The target was a DUF1292 domain-containing protein from Clostridium.

Target sequence: MDFSSLVIMEKDKENGVIKGELGSYSVLEGTNFVKKLYCVDGDVSLFFDTDKDVLEWEFSAIYDLFNVEALTSLGYIVEEFDEEYNPTWVVKFKFDEEHEEMRAVLNEVCSIIDKQMKKVFEDIKGKEEDYK

Starting nanobody (VHH), numbered sequentially along the chain: EVQLVESGGGVVQPGGSLRLSCAASGFTVSDAYLYWYRQAAGIERELIASITNDGDTKYVDSVKGRFTISRDNSENTMYLQMNSLRAEDTGLYYCAAYIFGDDIPEILYWGQGTLVTVSS

This is the structural model for those sequences.
Amino acid sequence: MDFSSLVIMEKDKENGVIKGELGSYSVLEGTNFVKKLYCVDGDVSLFFDTDKDVLEWEFSAIYDLFNVEALTSLGYIVEEFDEEYNPTWVVKFKFDEEHEEMRAVLNEVCSIIDKQMKKVFEDIKGKEEDYK
Amino acid sequence: EVQLVESGGGVVQPGGSLRLSCAASGFTVSDAYLYWYRQAAGIERELIASITNDGDTKYVDSVKGRFTISRDNSENTMYLQMNSLRAEDTGLYYCAAYIFGDDIPEILYWGQGTLVTVSS
């Protein structure tokens, strides 16, 4: 798919109910990895995973080798979300009411996710015995 | 499988009307926020109308008063009624859905688009 939009939904802090849409943003690449995207009290959470089911050994290898520093070196908060079948992370940043600024952040994050996800699948090749 | 299929596009004269449909499968439209986007040549897709699961609607200024988004839960279908069409309304129209559910990614799902041409 050569076009994608991401929608930031506002969630109520207390009950998790969707309060409405805060914005819709064109994102060039990496959106296939994004699985949840919402905002609570100005704090955006972007969840991404491998976009495909991984084998048991791959699960451990990908969590071990994924280059989280590509995001954290730019000031993003990145945490593992160990409640899913596939390796999943959450990226946290502040909501920006300026449309182009928010779009720039989403594009930066998603571009890095796309690159680092492709890289990690290459990096784990040949490491099955290390993670069995 | 989530699927959205638009229909109802075509050629219409300025001032005319057209009704677009978006048939949904793999989810219930009452469990989603639903959207219409359009894309004119050389321009990024723009959101033009939305409807929440509670029925609240929103429109961009350029279509307010002319376009009406609605949904029919019994047919699992969303609609866009377009009146007083103008040349600048020409473009590819996409429906999209943000689906609520524990087992479904919370992202926007897209249809393939239906072409609307407003010309004399």

All structures and binding effects were computed, not measured, and may be mistaken.

The swap p.Glu106Asp scored below the starting design and was dropped. In the binder's CDR3, Glu106 had formed a salt bridge with target Lys11, rested against Lys36 and shared a backbone hydrogen bond with Lys35. With aspartate, no reliable complex was obtained. The charge was conserved, so the shorter side chain may have lacked the necessary reach.

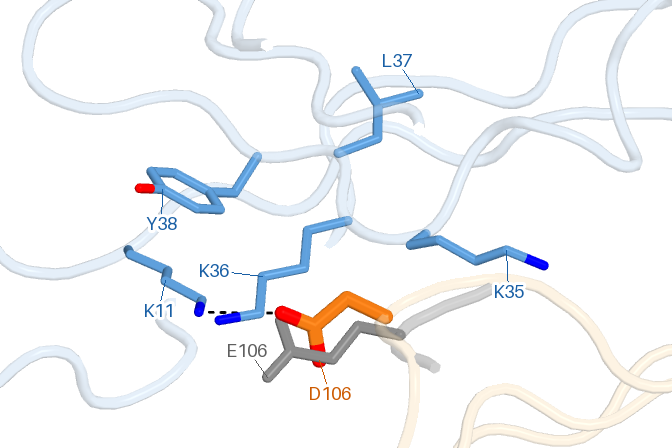
The p.Glu106Asp site, with the old side chain gray, the new one orange, and target Lys11, Lys35, Lys36, Leu37 and Tyr38 blue. Only one of the repeated predictions is pictured each time, with dashes for its possible hydrogen bonds; the text goes by what most predictions agree on, which may be fewer bonds.

With p.Tyr33Leu came a large predicted gain, and this variant became the working design. The CDR1 tyrosine had contacted target Met9 and Ile18, whereas leucine met only Ile18. Binder Glu44, in the framework, gained hydrogen bonds to target His99 and the Ser26 backbone. Meanwhile, binder Tyr35 and Tyr37 lost their hydrogen bonds to target Glu21 and Ser24, and binder Phe100 eased away from Ile18. A smaller aliphatic residue may have let the nanobody settle better against this hydrophobic patch.

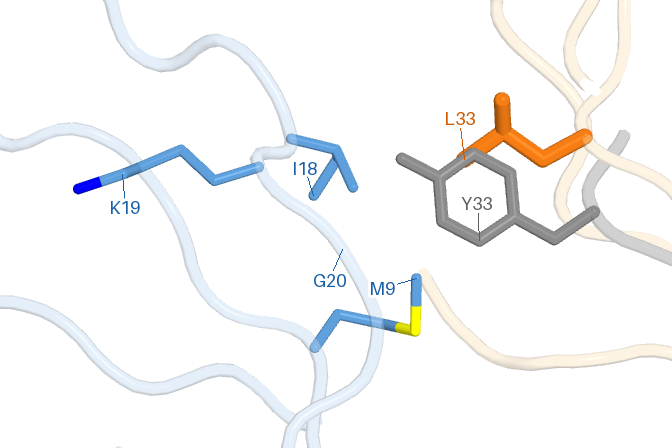
The p.Tyr33Leu swap beside target Met9, Ile18, Lys19 and Gly20.

Predicted binding was essentially unchanged by p.Lys58Asn, which was not adopted. Neither residue at this CDR2 position made a persistent contact with the target, probably explaining why removing the charge mattered little.

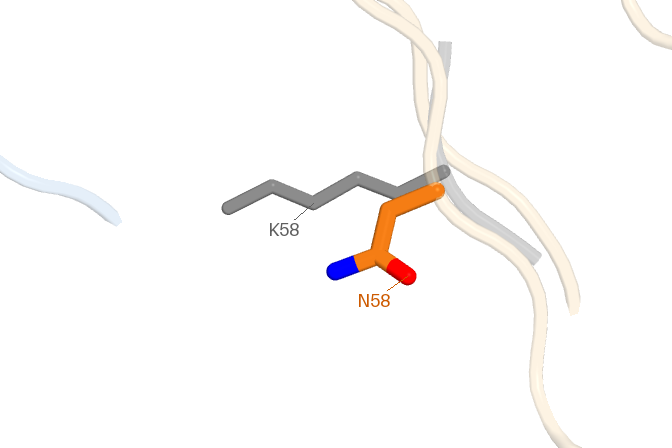
The p.Lys58Asn site, with no target residue near enough to draw.

The p.Ile107Phe variant underperformed the working design in silico by a wide margin and was discarded. Ile107 in CDR3 had lain against target Lys35 and Lys36, but phenylalanine only grazed Lys35. Neighboring binder Glu106 lost its backbone bond to Lys35 and the salt bridge it had by then formed with Lys36, and binder Glu44 lost a hydrogen bond to target Ser26. The ring seemed too bulky for the loop to lie close.

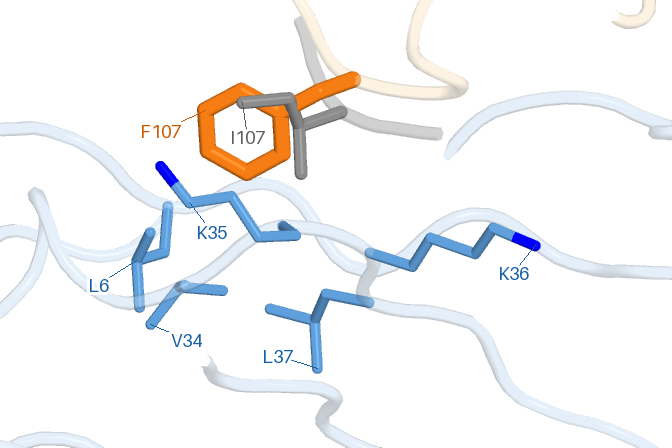
The p.Ile107Phe swap with target Leu6, Val34, Lys35, Lys36 and Leu37.

The swap p.Thr52Ser scored about level with the working design, so threonine stayed. This CDR2 position had no lasting target contact with or without its methyl group.

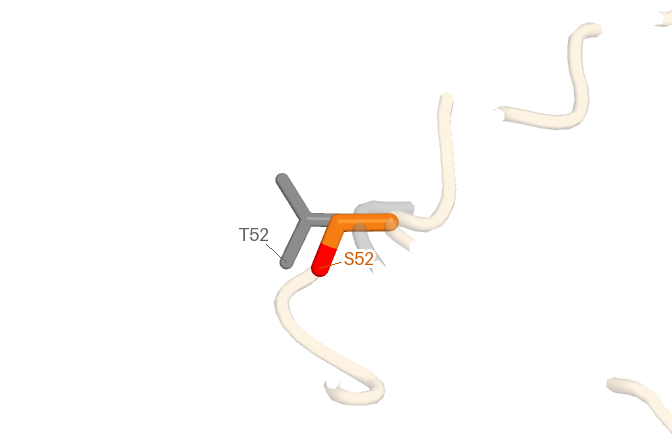
The p.Thr52Ser site, with no target residue within drawing range.

Predicted binding was far weaker with p.Glu106Trp, which was rejected. Glutamate had paired with target Lys11 and Lys36 while its backbone bonded to those of Lys35 and Leu37, as in β-strand pairing. The tryptophan variant could not be placed on the target with confidence. A large, uncharged ring was presumably a poor partner for these lysines.

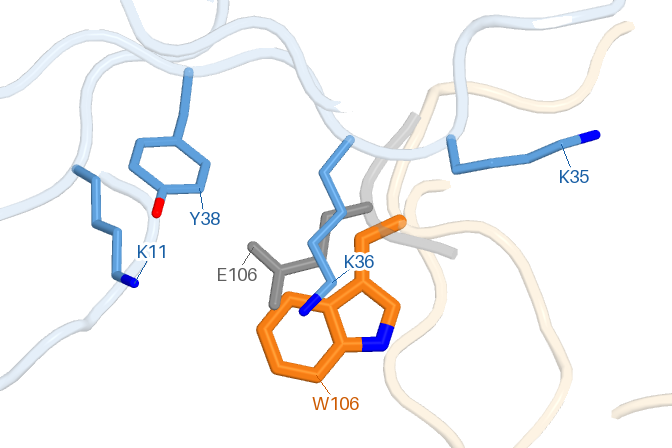
The p.Glu106Trp swap among target Lys11, Lys35, Lys36 and Tyr38.

The swap p.Asp102Pro was computed to be favorable and joined Leu33 in the working design. Neither residue at this CDR3 position steadily touched the target, so contacts did not explain the result. Proline restricts the backbone and may have steadied a useful loop shape.

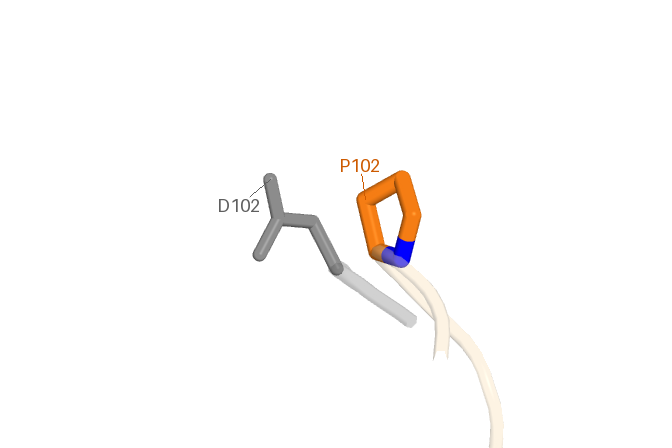
The p.Asp102Pro site, too far from the target for its residues to be drawn.

A large predicted loss followed p.Ile107Trp, and isoleucine was retained. It had been nestled against target Val34, Lys35 and Lys36, whereas the variant yielded no dependable binding arrangement. As with phenylalanine, aromatic bulk was a likely cause.

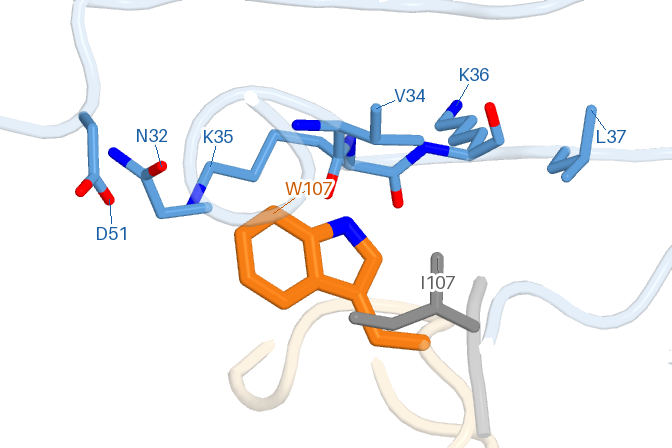
The p.Ile107Trp variant laid onto the earlier design's pose, with target Asn32, Val34, Lys35, Lys36, Leu37 and Asp51.

The p.Ile107Leu variant scored below the working design and was set aside. Leucine still reached target Val34, Lys35 and Lys36, but binder Pro105 lost contact with Lys35, and binder Glu106 lost its backbone bonds to target Lys35 and Leu37. Since leucine and isoleucine are isomers, shape appeared to matter as well as size. Isoleucine's β-branch favors an extended backbone, which could have supported pairing with the target strand.

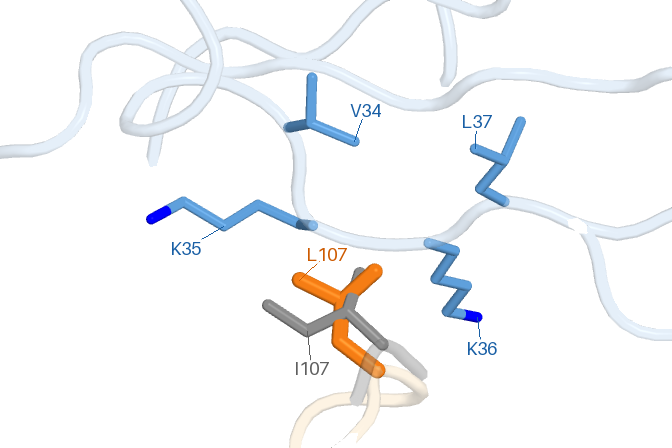
The p.Ile107Leu swap alongside target Val34, Lys35, Lys36 and Leu37.

The reversion p.Leu33Tyr was computed to be strongly unfavorable, so leucine remained. Tyrosine contacted target Met9 in place of Ile18, while binder Glu44 and Pro105 lost their packing against target Arg103 and Lys35, respectively. These distant changes again suggested that position 33 influenced how the whole nanobody sat.

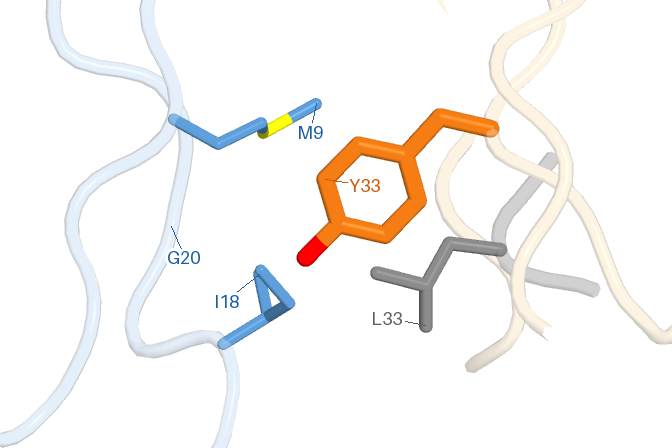
The p.Leu33Tyr swap near target Met9, Ile18 and Gly20.

With p.Pro105Glu, predicted binding was much weaker, and the swap was not kept. Both residues at this CDR3 position touched target Lys35, but glutamate formed no salt bridge with it. Target Lys36 lost its salt bridge to binder Glu106 and its contact with binder Ile107, and binder Glu44 shifted its packing from target Arg103 to Tyr25. Proline's rigidity may have held its neighbors in position.

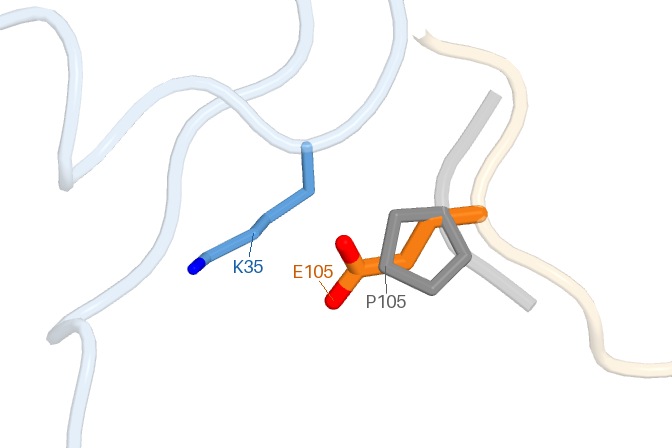
The p.Pro105Glu swap next to target Lys35.

The p.Leu108Val variant outperformed the working design in silico and replaced it, carrying Leu33 and Pro102 forward. In CDR3, leucine had spanned target Val7 and Met9, while valine touched only Val7. Elsewhere, binder Tyr35 gained packing and a hydrogen bond with target Glu21. The compact, β-branched residue may have allowed a closer fit nearby.

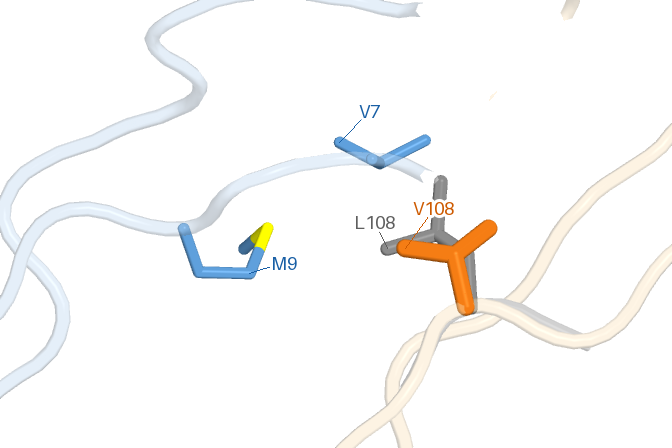
The p.Leu108Val swap with target Val7 and Met9.

The swap p.Val108Met gave a predicted loss, and valine stayed. Methionine preserved the contact with target Val7, but binder Tyr35 lost its hydrogen bond and packing with target Glu21. Together with the leucine result, this suggested that longer side chains hindered the neighboring fit.

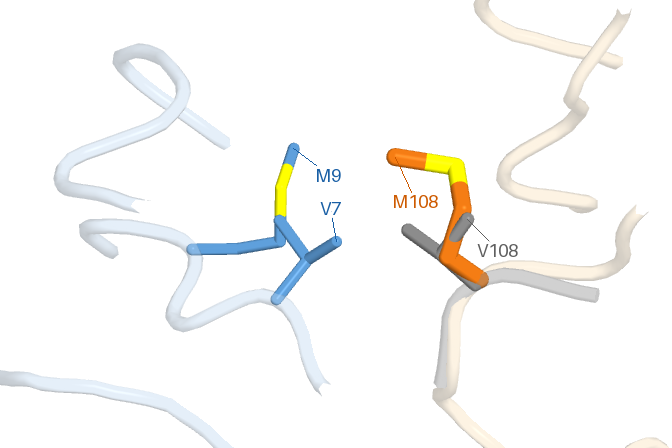
The p.Val108Met swap with target Val7 and Met9.

The p.Glu106Ser variant scored far below the working design and was dropped. Glutamate had supplied salt bridges to target Lys11 and Lys36 and backbone bonds to Lys35 and Leu37, whereas serine left the binding mode uncertain. Taken with aspartate and tryptophan, this small neutral residue pointed to a need for both negative charge and reach.

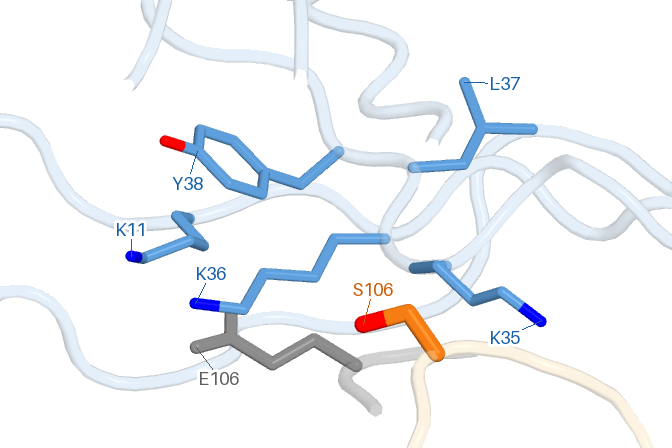
The p.Glu106Ser swap among target Lys11, Lys35, Lys36, Leu37 and Tyr38.

For p.Tyr98Asn, the predicted loss was large, and the working design was unchanged. Tyr98 in CDR3 had covered target Met9 and Ile18, and no trustworthy complex emerged with asparagine. A short polar amide probably could not replace the ring's broad contact with those hydrophobic side chains.

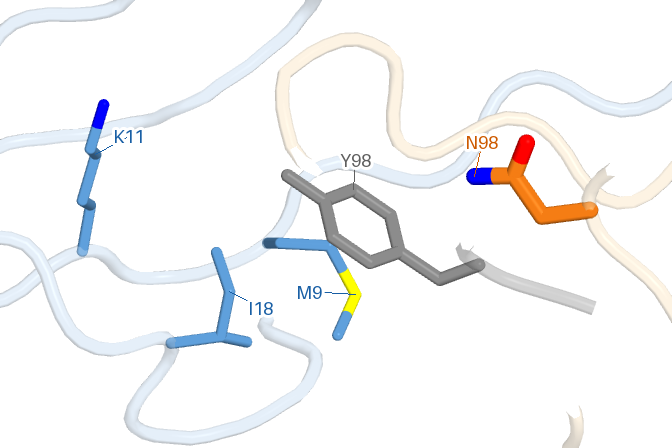
The p.Tyr98Asn swap beside target Met9, Lys11 and Ile18.

The swap p.Phe100Val was computed to be highly unfavorable and was discarded. Phe100 in CDR3 had only brushed target Ile18, and valine made no sustained contact. Binder Tyr35 lost its hydrogen bond to target Glu21, while the backbone of binder Arg45 gained one to target Ser24. These changes hardly accounted for so large an effect, though the ring may have helped support the loop.

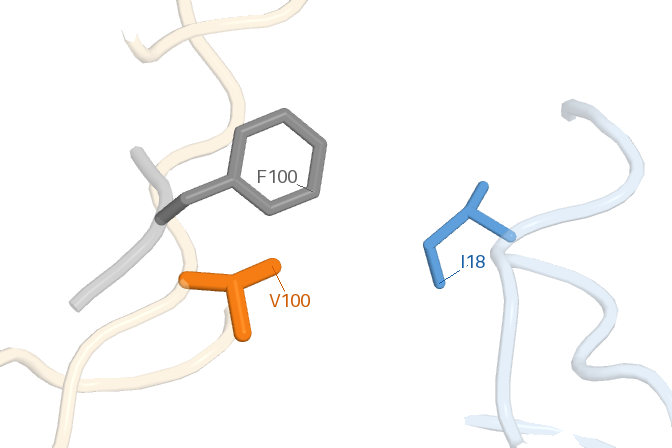
The p.Phe100Val swap near target Ile18.

Predicted binding was far weaker with p.Ile107Tyr, which was not adopted. Isoleucine had fitted against target Val34, Lys35 and Lys36, but the tyrosine variant had no confidently modelled placement. Like phenylalanine and tryptophan, it probably crowded the target strand.

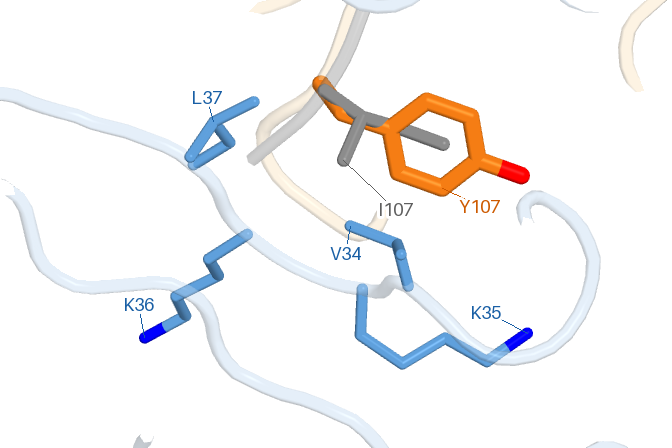
The p.Ile107Tyr swap alongside target Val34, Lys35, Lys36 and Leu37.

The best design overall was p.Tyr33Leu/p.Asp102Pro/p.Leu108Val, which scored far above the starting nanobody and had a confidently predicted interface.

Final sequence: EVQLVESGGGVVQPGGSLRLSCAASGFTVSDALLYWYRQAAGIERELIASITNDGDTKYVDSVKGRFTISRDNSENTMYLQMNSLRAEDTGLYYCAAYIFGPDIPEIVYWGQGTLVTVSS

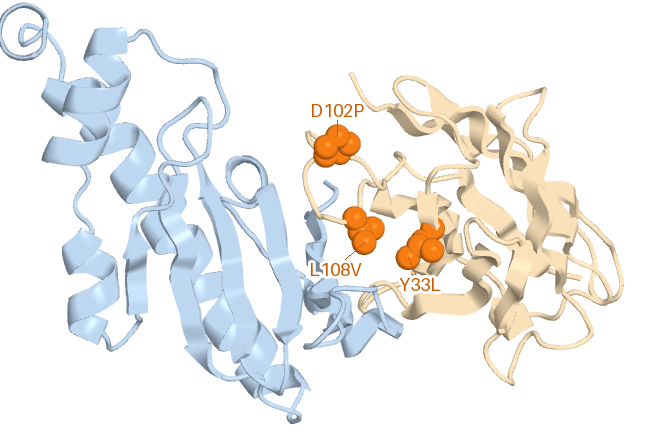
The whole final complex, with the target pale blue, the binder pale orange and the side chains that differ from the start as orange spheres.

Against this target, the predictions favored a CDR3 lying along the target segment from Val34 to Leu37. Binder Glu106 supplied backbone pairing and an acid long enough to reach target Lys11 and Lys36, flanked by rigid Pro105 and β-branched, aliphatic Ile107. The target's hydrophobic Val7, Met9 and Ile18 were best matched by compact Val108, aromatic Tyr98 and aliphatic Leu33 on the binder. Binder Phe100 and Pro102 were also favored despite little or no direct contact, whereas the swaps at CDR2 positions 52 and 58 made little difference.

Binder framework residues completed the modelled interface, although none was varied: Tyr35 met target Glu21, Tyr37 met Ser24, Glu44 engaged Ser26, His99 and Arg103, and Arg45 and Trp110 lay against Ser5. On the binder, the predictions argued against shortening or neutralizing Glu106, placing leucine or an aromatic residue at 107, introducing glutamate at 105, using longer side chains at 108, restoring tyrosine at 33, and removing the rings at 98 or 100.